Designing a minibinder against a Nitrospira TonB C-terminal domain-containing protein

The target sequence, which may be one domain of the protein, is: MNHPAIARTIPSRPDYGWLKDLLKRRIMSLQAYPRLARMQGWEGIVVVRATIKNDGSLLDAVVTESSGYASLDEDALKLMQRACPIRLQHDLGQSHIEVLIPVHYRLE

The starting binder, 94 residues long, is: MSEIERLKEAADAILDEYAPLYSDEQKEVFKNKARSFLDAGNVKAGFAFIVAVVDDDETLEAMRKFLKEKGLGELDVDDLVEYADENMELFKLN

A model of the two together, with the target as the first chain:
């Protein structure tokens, strides 16, 4: 007796790579270097934990890894706020999800 | 009050009201930089530096309204932004 392959019938447990990619692309399109930070040569990476609702709206955003510069950290939070609501490609499978998004500030 | 003192009061007020990200100690550093330009007679550089500090479209619009209300509408915020972008080396802090 053959059992059908079940892989296609098991709900995809969340590979939220598509959501992270969508948010990263949205952030890149909105990002501008803060003027004071550019003038002072401040660089770094801000990691933002974003809580995204199933309707694409932003429930919460917090900095989980600071760049060491308040201007860069605050800019990254504002970027996340501006990036949402986003148009979700797929149901999240739950009411909200947390994703970690690195925001890069690097001068050429 | 002298024109320079009027300008310094406006610069200080903008930094106090529209730079909430920064501590009072940091704001004092910014005020002193802007004042140094004003004391040298470079009003445009003084306010272009403030534009760089406040650096947010909503806040820049509030600054434009504030400058107009203070009789300083000749300081065009868009020109100040352009000046700041073209003269960034002028604005290094120590």
């Amino acid at each position: 007796m053959n059992h059908p392959a079940i892989a296609r019938t098991i709900p995809s447990r969340p590979d939220y790579g598509w959501l992270k990619d969508l948010l990263k692309r949205r952030i890149m399109s909105l990002q501008a270097y803060p003027r004071l930070a550019r003038m002072q040569g401040w660089e770094g990476i801000v990691v933002v934990r974003a809580t995204i609702k199933n309707d694409g709206s932003l429930l919460d955003a917090v900095v989980t890894e600071s760049s060491g510069y308040a201007s860069l950290d605050e800019d990254a939070l504002k970027l996340m706020q501006r990036a949402c609501p986003i148009r979700l490609q797929h149901d999240l499978g739950q009411s909200h999800i947390e994703v970690l998004i690195p925001v890069h500030y690097r001068l050429e | 009050m002298s024109e320079i003192e009027r300008l310094k009061e406006a610069a200080d007020a903008i930094l106090d009201e529209y730079a909430p990200l920064y501590s009072d100690e940091q704001k004092e550093v910014f005020k002193n930089k802007a004042r140094s330009f004003l004391d040298a007679g470079n009003v445009k550089a003084g306010f272009a530096f403030i534009v760089a500090v406040v650096d947010d479209d909503e806040t820049l619009e509030a600054m434009r309204k504030f400058l107009k209300e203070k009789g300083l509408g000749e300081l065009d915020v868009d020109d100040l932004v352009e000046y700041a972008d073209e003269n960034m080396e002028l604005f290094k802090l120590n």

The site is mostly helical. One stretch of the target presents Arg35, Leu36, Arg38, Met39 and Gln40, just after Pro34 in a loop, and another presents Ala70, Ser71, Glu74 and Lys78. All structures and binding effects described here are computed, not measured.

In the starting model, the binder's Tyr22, Phe30 and Val53 gather around target Leu36, while its Ala52, Met88 and Phe91 lie against target Met39. Binder Asp55 and Asp85 form salt bridges with target Arg35. The backbone at binder Phe91 and Leu93 hydrogen-bonds to target Gln40, and binder Leu21 rests on target Glu74. Every substitution below is in the binder.

The first trial is Val81Ala, and the predicted verdict is a gain. Position 81, in the fifth helix, only grazes target Arg35 with either side chain. The difference appears elsewhere, as binder Ala52 now packs against that arginine. Trimming the valine may let the binder settle more closely around it. This becomes the best design so far.

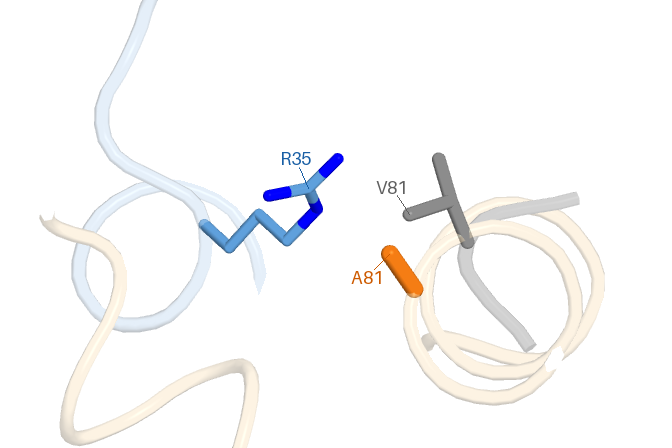
Val81Ala beside target Arg35, with the old side chain in gray, the new one in orange and target residues in blue. The close-ups each come from a single predicted structure, whose polar contacts are dashed; a bond that most other predictions lack is treated as absent in the text.

With Tyr22Ile/Ala81Ser, the modelled complex weakens greatly. Tyr22, in the loop after the first helix, had covered target Leu36, and Ala81 had brushed target Arg35. The variant cannot be placed reliably on the target, so there are no new contacts to read, and neither substitution can be singled out.

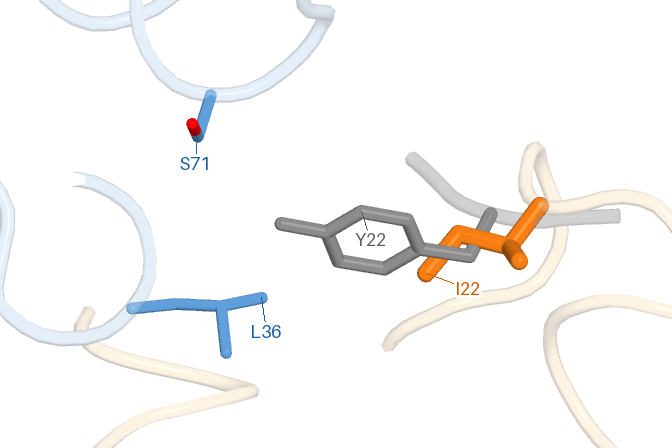
Tyr22Ile near target Leu36 and Ser71, with the variant laid onto the earlier design's pose.

Ala84Val is predicted to weaken the interaction. The alanine, in the fifth helix, hardly reaches target Met39, whereas valine packs against both Met39 and Arg35, and binder Phe49 also meets Met39. But binder Ala52 loses target Arg35, and binder Val53 loses target Leu36. The branched side chain seems to act as a wedge, making its own contacts at the expense of those from the third helix.

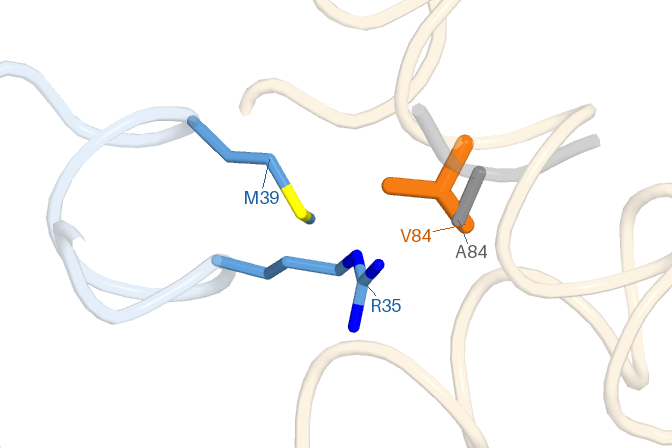
Ala84Val with target Arg35 and Met39.

The Tyr22Thr/Phe91Tyr variant is expected to bind far more weakly than the best design so far. Tyrosine at 91, in the fifth helix, preserves both the packing on target Met39 and the backbone hydrogen bond to Gln40. The short threonine at 22 makes no lasting contact where the ring met target Leu36. That points toward position 22, though a cost from the new hydroxyl at 91 cannot be excluded.

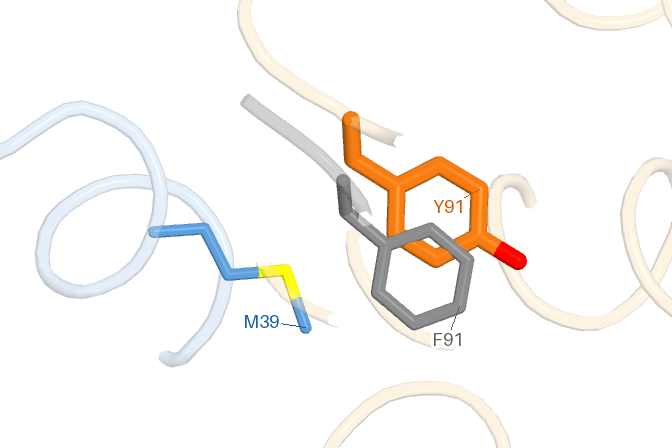
Phe91Tyr with target Met39.

For Met88Phe, the computed hold on the target is about as firm as before. Both side chains pack from the fifth helix onto target Arg38 and Met39, so this spot apparently accepts either a flexible or an aromatic hydrophobe. Met88 stays.

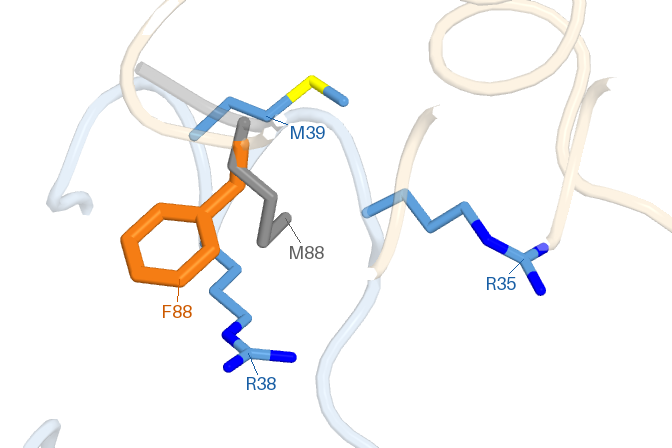
Met88Phe with target Arg35, Arg38 and Met39.

Next comes Val29Leu/Leu60Lys, a predicted loss. Position 29, in the second helix, stays off the target either way. Leu60, in the fourth helix, is also out of contact, but lysine there brings a positive charge near target Arg35. Repulsion is a plausible contributor, as is disturbed packing within the binder.

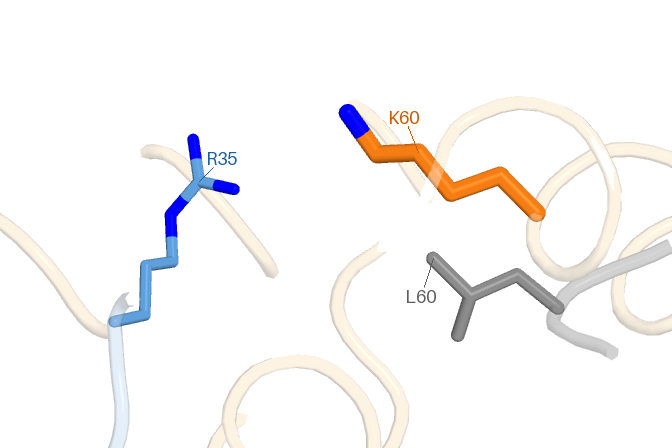
Leu60Lys with target Arg35.

With Thr59His/Glu82Ala, the complex is predicted to strengthen. These positions, in the fourth and fifth helices, have no stable contact with the target before or after. Binder Leu21, however, now lies against target Ala70 and Ser71 as well as Glu74. The effect looks indirect, and the contacts do not show which substitution causes it. Both join Val81Ala in the best design so far, the basis for the trials that follow.

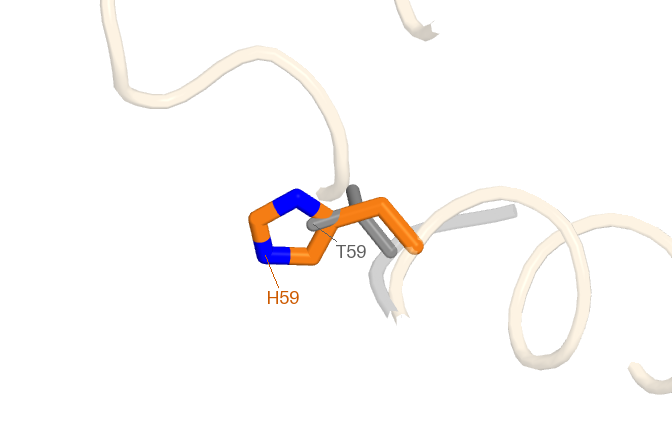
Thr59His, with no target residue close enough to be drawn.

Glu17Arg/Tyr22His weakens the modelled interaction. The charge reversal at 17, in the first helix, involves no direct contact. Histidine at 22 only skims target Leu36, probably because its smaller, more polar ring covers a leucine less well than tyrosine does.

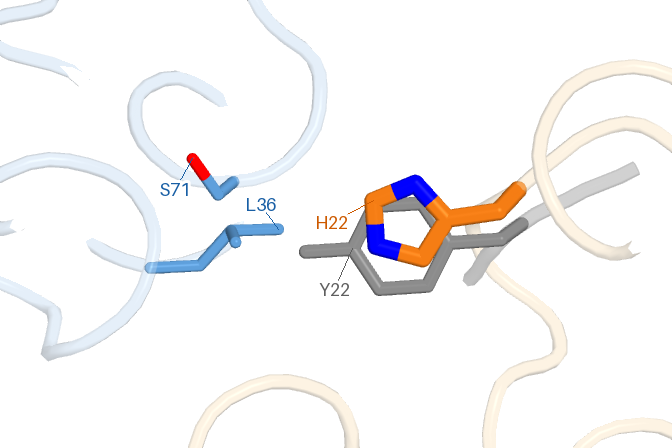
Tyr22His with target Leu36 and Ser71.

The Tyr22His/Gln26Asp variant is predicted to be a weaker binder than the best design so far. Position 26, in the second helix, remains out of contact. His22 again scarcely reaches target Leu36, and this time its neighbor Leu21 also comes away from target Ala70 and Ser71.

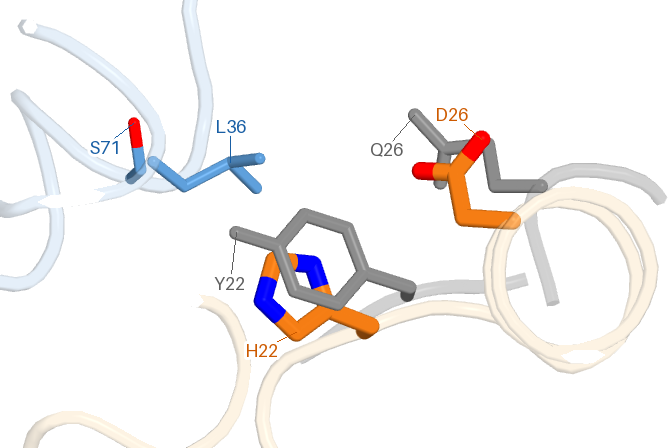
Tyr22His and Gln26Asp with target Leu36 and Ser71.

For Tyr22Glu/Phe91Ala, the computed hold is far looser. The pair removes the rings that covered target Leu36 and Met39, leaving a carboxylate and a methyl group. No dependable binding arrangement emerges. Stripping both hydrophobic patches is a likely cause, but their shares cannot be separated.

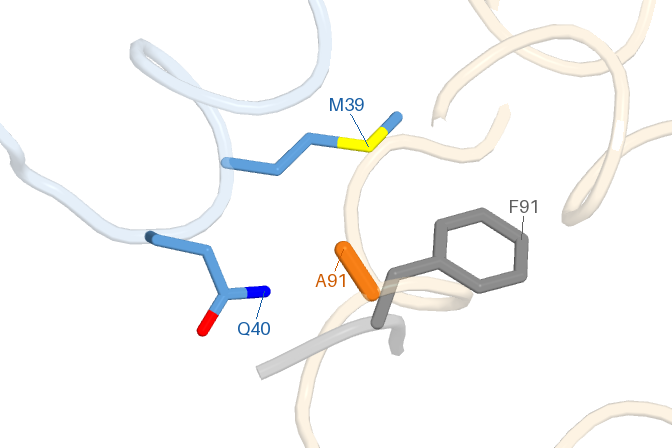
Phe91Ala with target Met39 and Gln40.

Leu21Ser/Leu60Lys comes out as a large predicted loss. Serine in the loop keeps target Glu74 but gives up Ala70 and Ser71. New packing by binder Tyr22 on target Ala70, Asp85 on Arg35 and Lys92 on Met39 does not compensate. Lys60 has no persistent target contact here, so repulsion from Arg35 is not a general explanation for the lysine variants. Losing the leucine surface at 21 probably matters, though it is not tested alone.

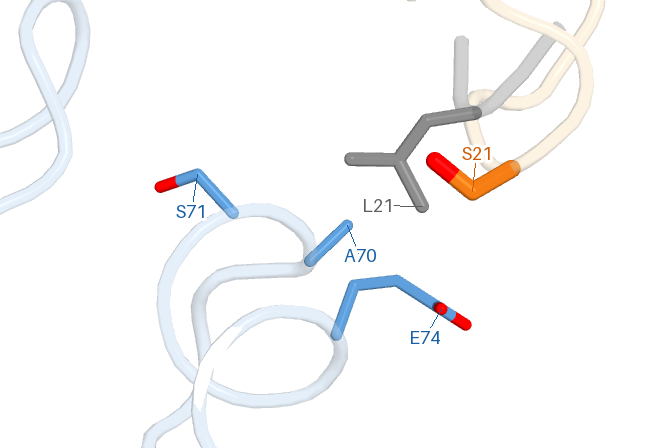
Leu21Ser with target Ala70, Ser71 and Glu74.

With Tyr22His by itself, the modelled complex weakens. The packing on target Leu36 dwindles to a graze, and binder Leu21 loses target Ala70 and Ser71. The histidine is thus enough to do harm without the accompanying changes at 17 or 26. Tyrosine may help seat the loop as well as cover the target's leucine.

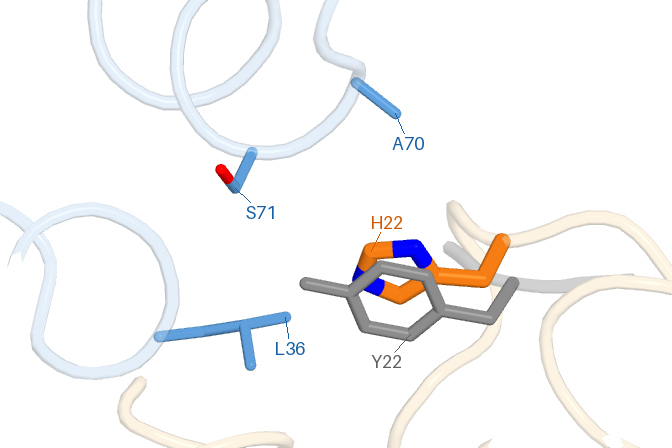
Tyr22His with target Leu36, Ala70 and Ser71.

Arg6Lys/Tyr22His is expected to weaken the interaction. The conservative exchange in the first helix makes no contact with the target. His22 lightly brushes target Leu36 and Ala70, and binder Leu21 slips off target Ser71, much as one would expect from the histidine alone.

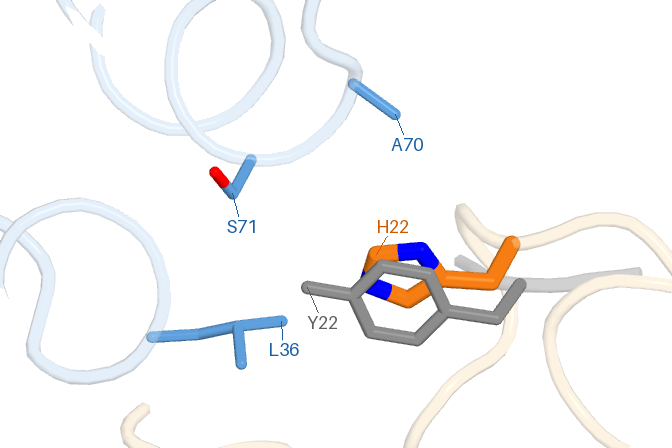
Tyr22His, from the Arg6Lys/Tyr22His variant, with target Leu36, Ala70 and Ser71.

The Arg35His variant is essentially no different from the best design so far in predicted binding. This is the binder's own Arg35, in its second helix, and neither it nor the histidine engages the target. The arginine is kept.

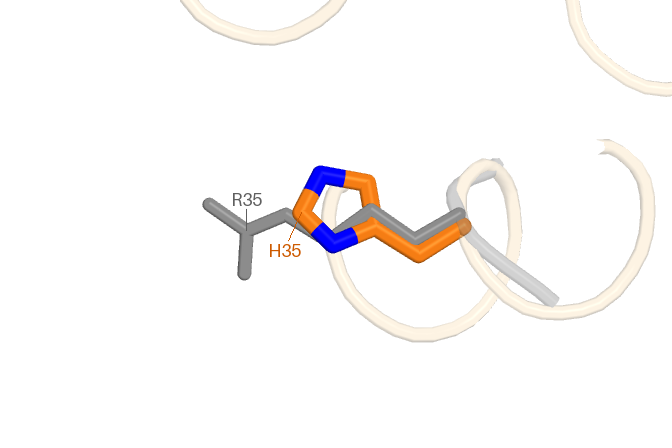
Binder Arg35His, with no target residue close enough to be drawn.

With Ala52Tyr/Asp55Gln, the computed hold is much looser. Tyrosine at 52, in the third helix, adds target Leu36 to the alanine's contacts with Arg35 and Met39. Asp55, in the following loop, had given target Arg35 a salt bridge, packing and a hydrogen bond to its backbone. The neutral glutamine instead packs against target Pro34 and Ser71 and hydrogen-bonds to the serine, including its backbone. Binder Asp85 gains packing on target Arg35, but binder Leu21 loses Ala70 and Ser71, and Tyr22 loses Leu36. Both the missing charge and crowding by the new ring could be responsible.

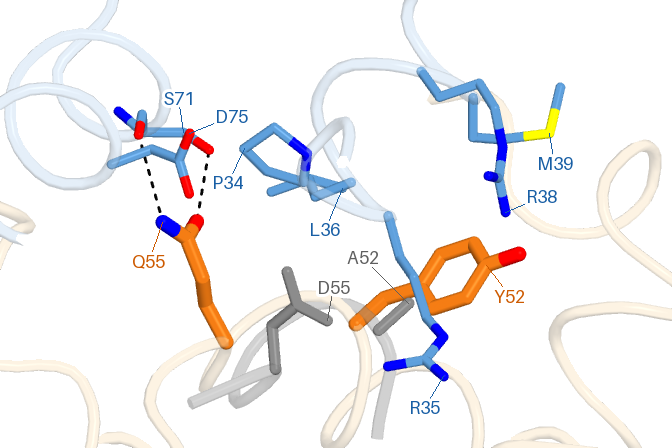
Asp55Gln and Ala52Tyr with target Pro34, Arg35, Leu36, Arg38, Met39, Ser71 and Asp75.

Tyr22Asn gives a predicted loss. Asparagine leaves target Leu36 and hydrogen-bonds to the backbone of target Gly68 and Ala70. The loop shifts, with binder Pro20 packing on target Leu36 and Ser71 and making a main-chain hydrogen bond to the serine, while binder Leu21 loses Ala70, Ser71 and Glu74. The new polar bonds apparently do not repay the packing that Leu21 and Tyr22 supplied.

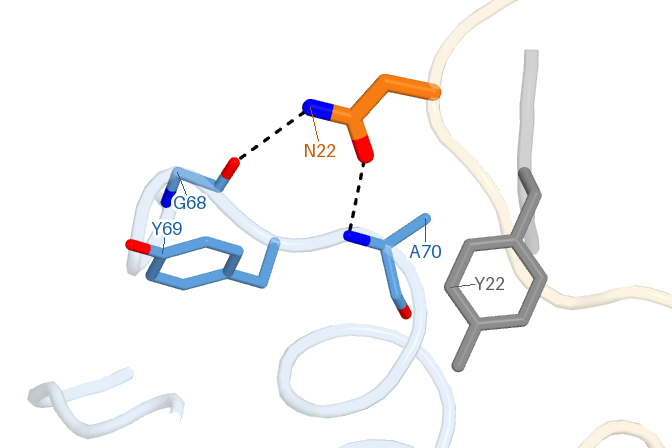
Tyr22Asn with target Gly68, Tyr69 and Ala70, the old binder laid onto the new pose.

The best design overall carries Thr59His/Val81Ala/Glu82Ala and is predicted to bind better than the starting one. Its interface is modelled with confidence and also includes a salt bridge from binder Asp56 to target Lys78. Its sequence is: MSEIERLKEAADAILDEYAPLYSDEQKEVFKNKARSFLDAGNVKAGFAFIVAVVDDDEHLEAMRKFLKEKGLGELDVDDLAAYADENMELFKLN

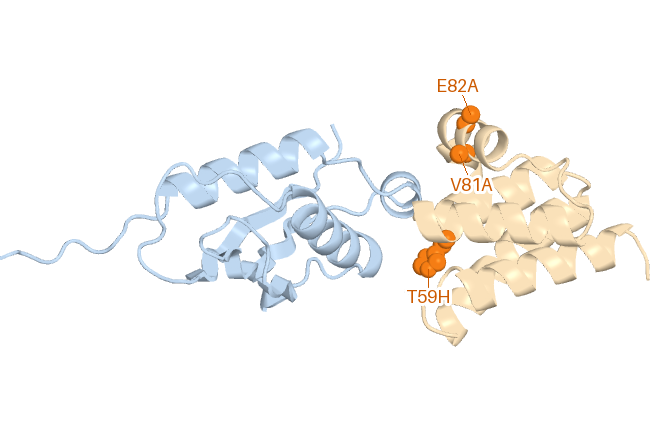
The final complex, with the target in pale blue, the binder in pale orange and the side chains that differ from the start as orange spheres.

For this target, the predictions favor hydrophobic cover over Leu36 and Met39, with acidic partners for Arg35. Target Leu36 is best served by the large ring of binder Tyr22, alongside Phe30 and Val53; every variant replacing that tyrosine fares worse. Binder Leu21 supplies the nonpolar surface against target Ala70, Ser71 and Glu74. Target Met39 takes methionine or phenylalanine at binder position 88, together with Phe91, while the backbone at 91 and 93 secures target Gln40. Binder Asp55 and Asp85 pair with target Arg35, and Asp56 with Lys78, although none is tested alone.

Close to target Arg35, the predictions favor small side chains, with alanine at binder positions 81 and 84 and, less certainly, 52. They argue against extra bulk that displaces existing contacts, against trading the packing of Leu21 and Tyr22 for polar bonds, and tentatively against lysine at 60.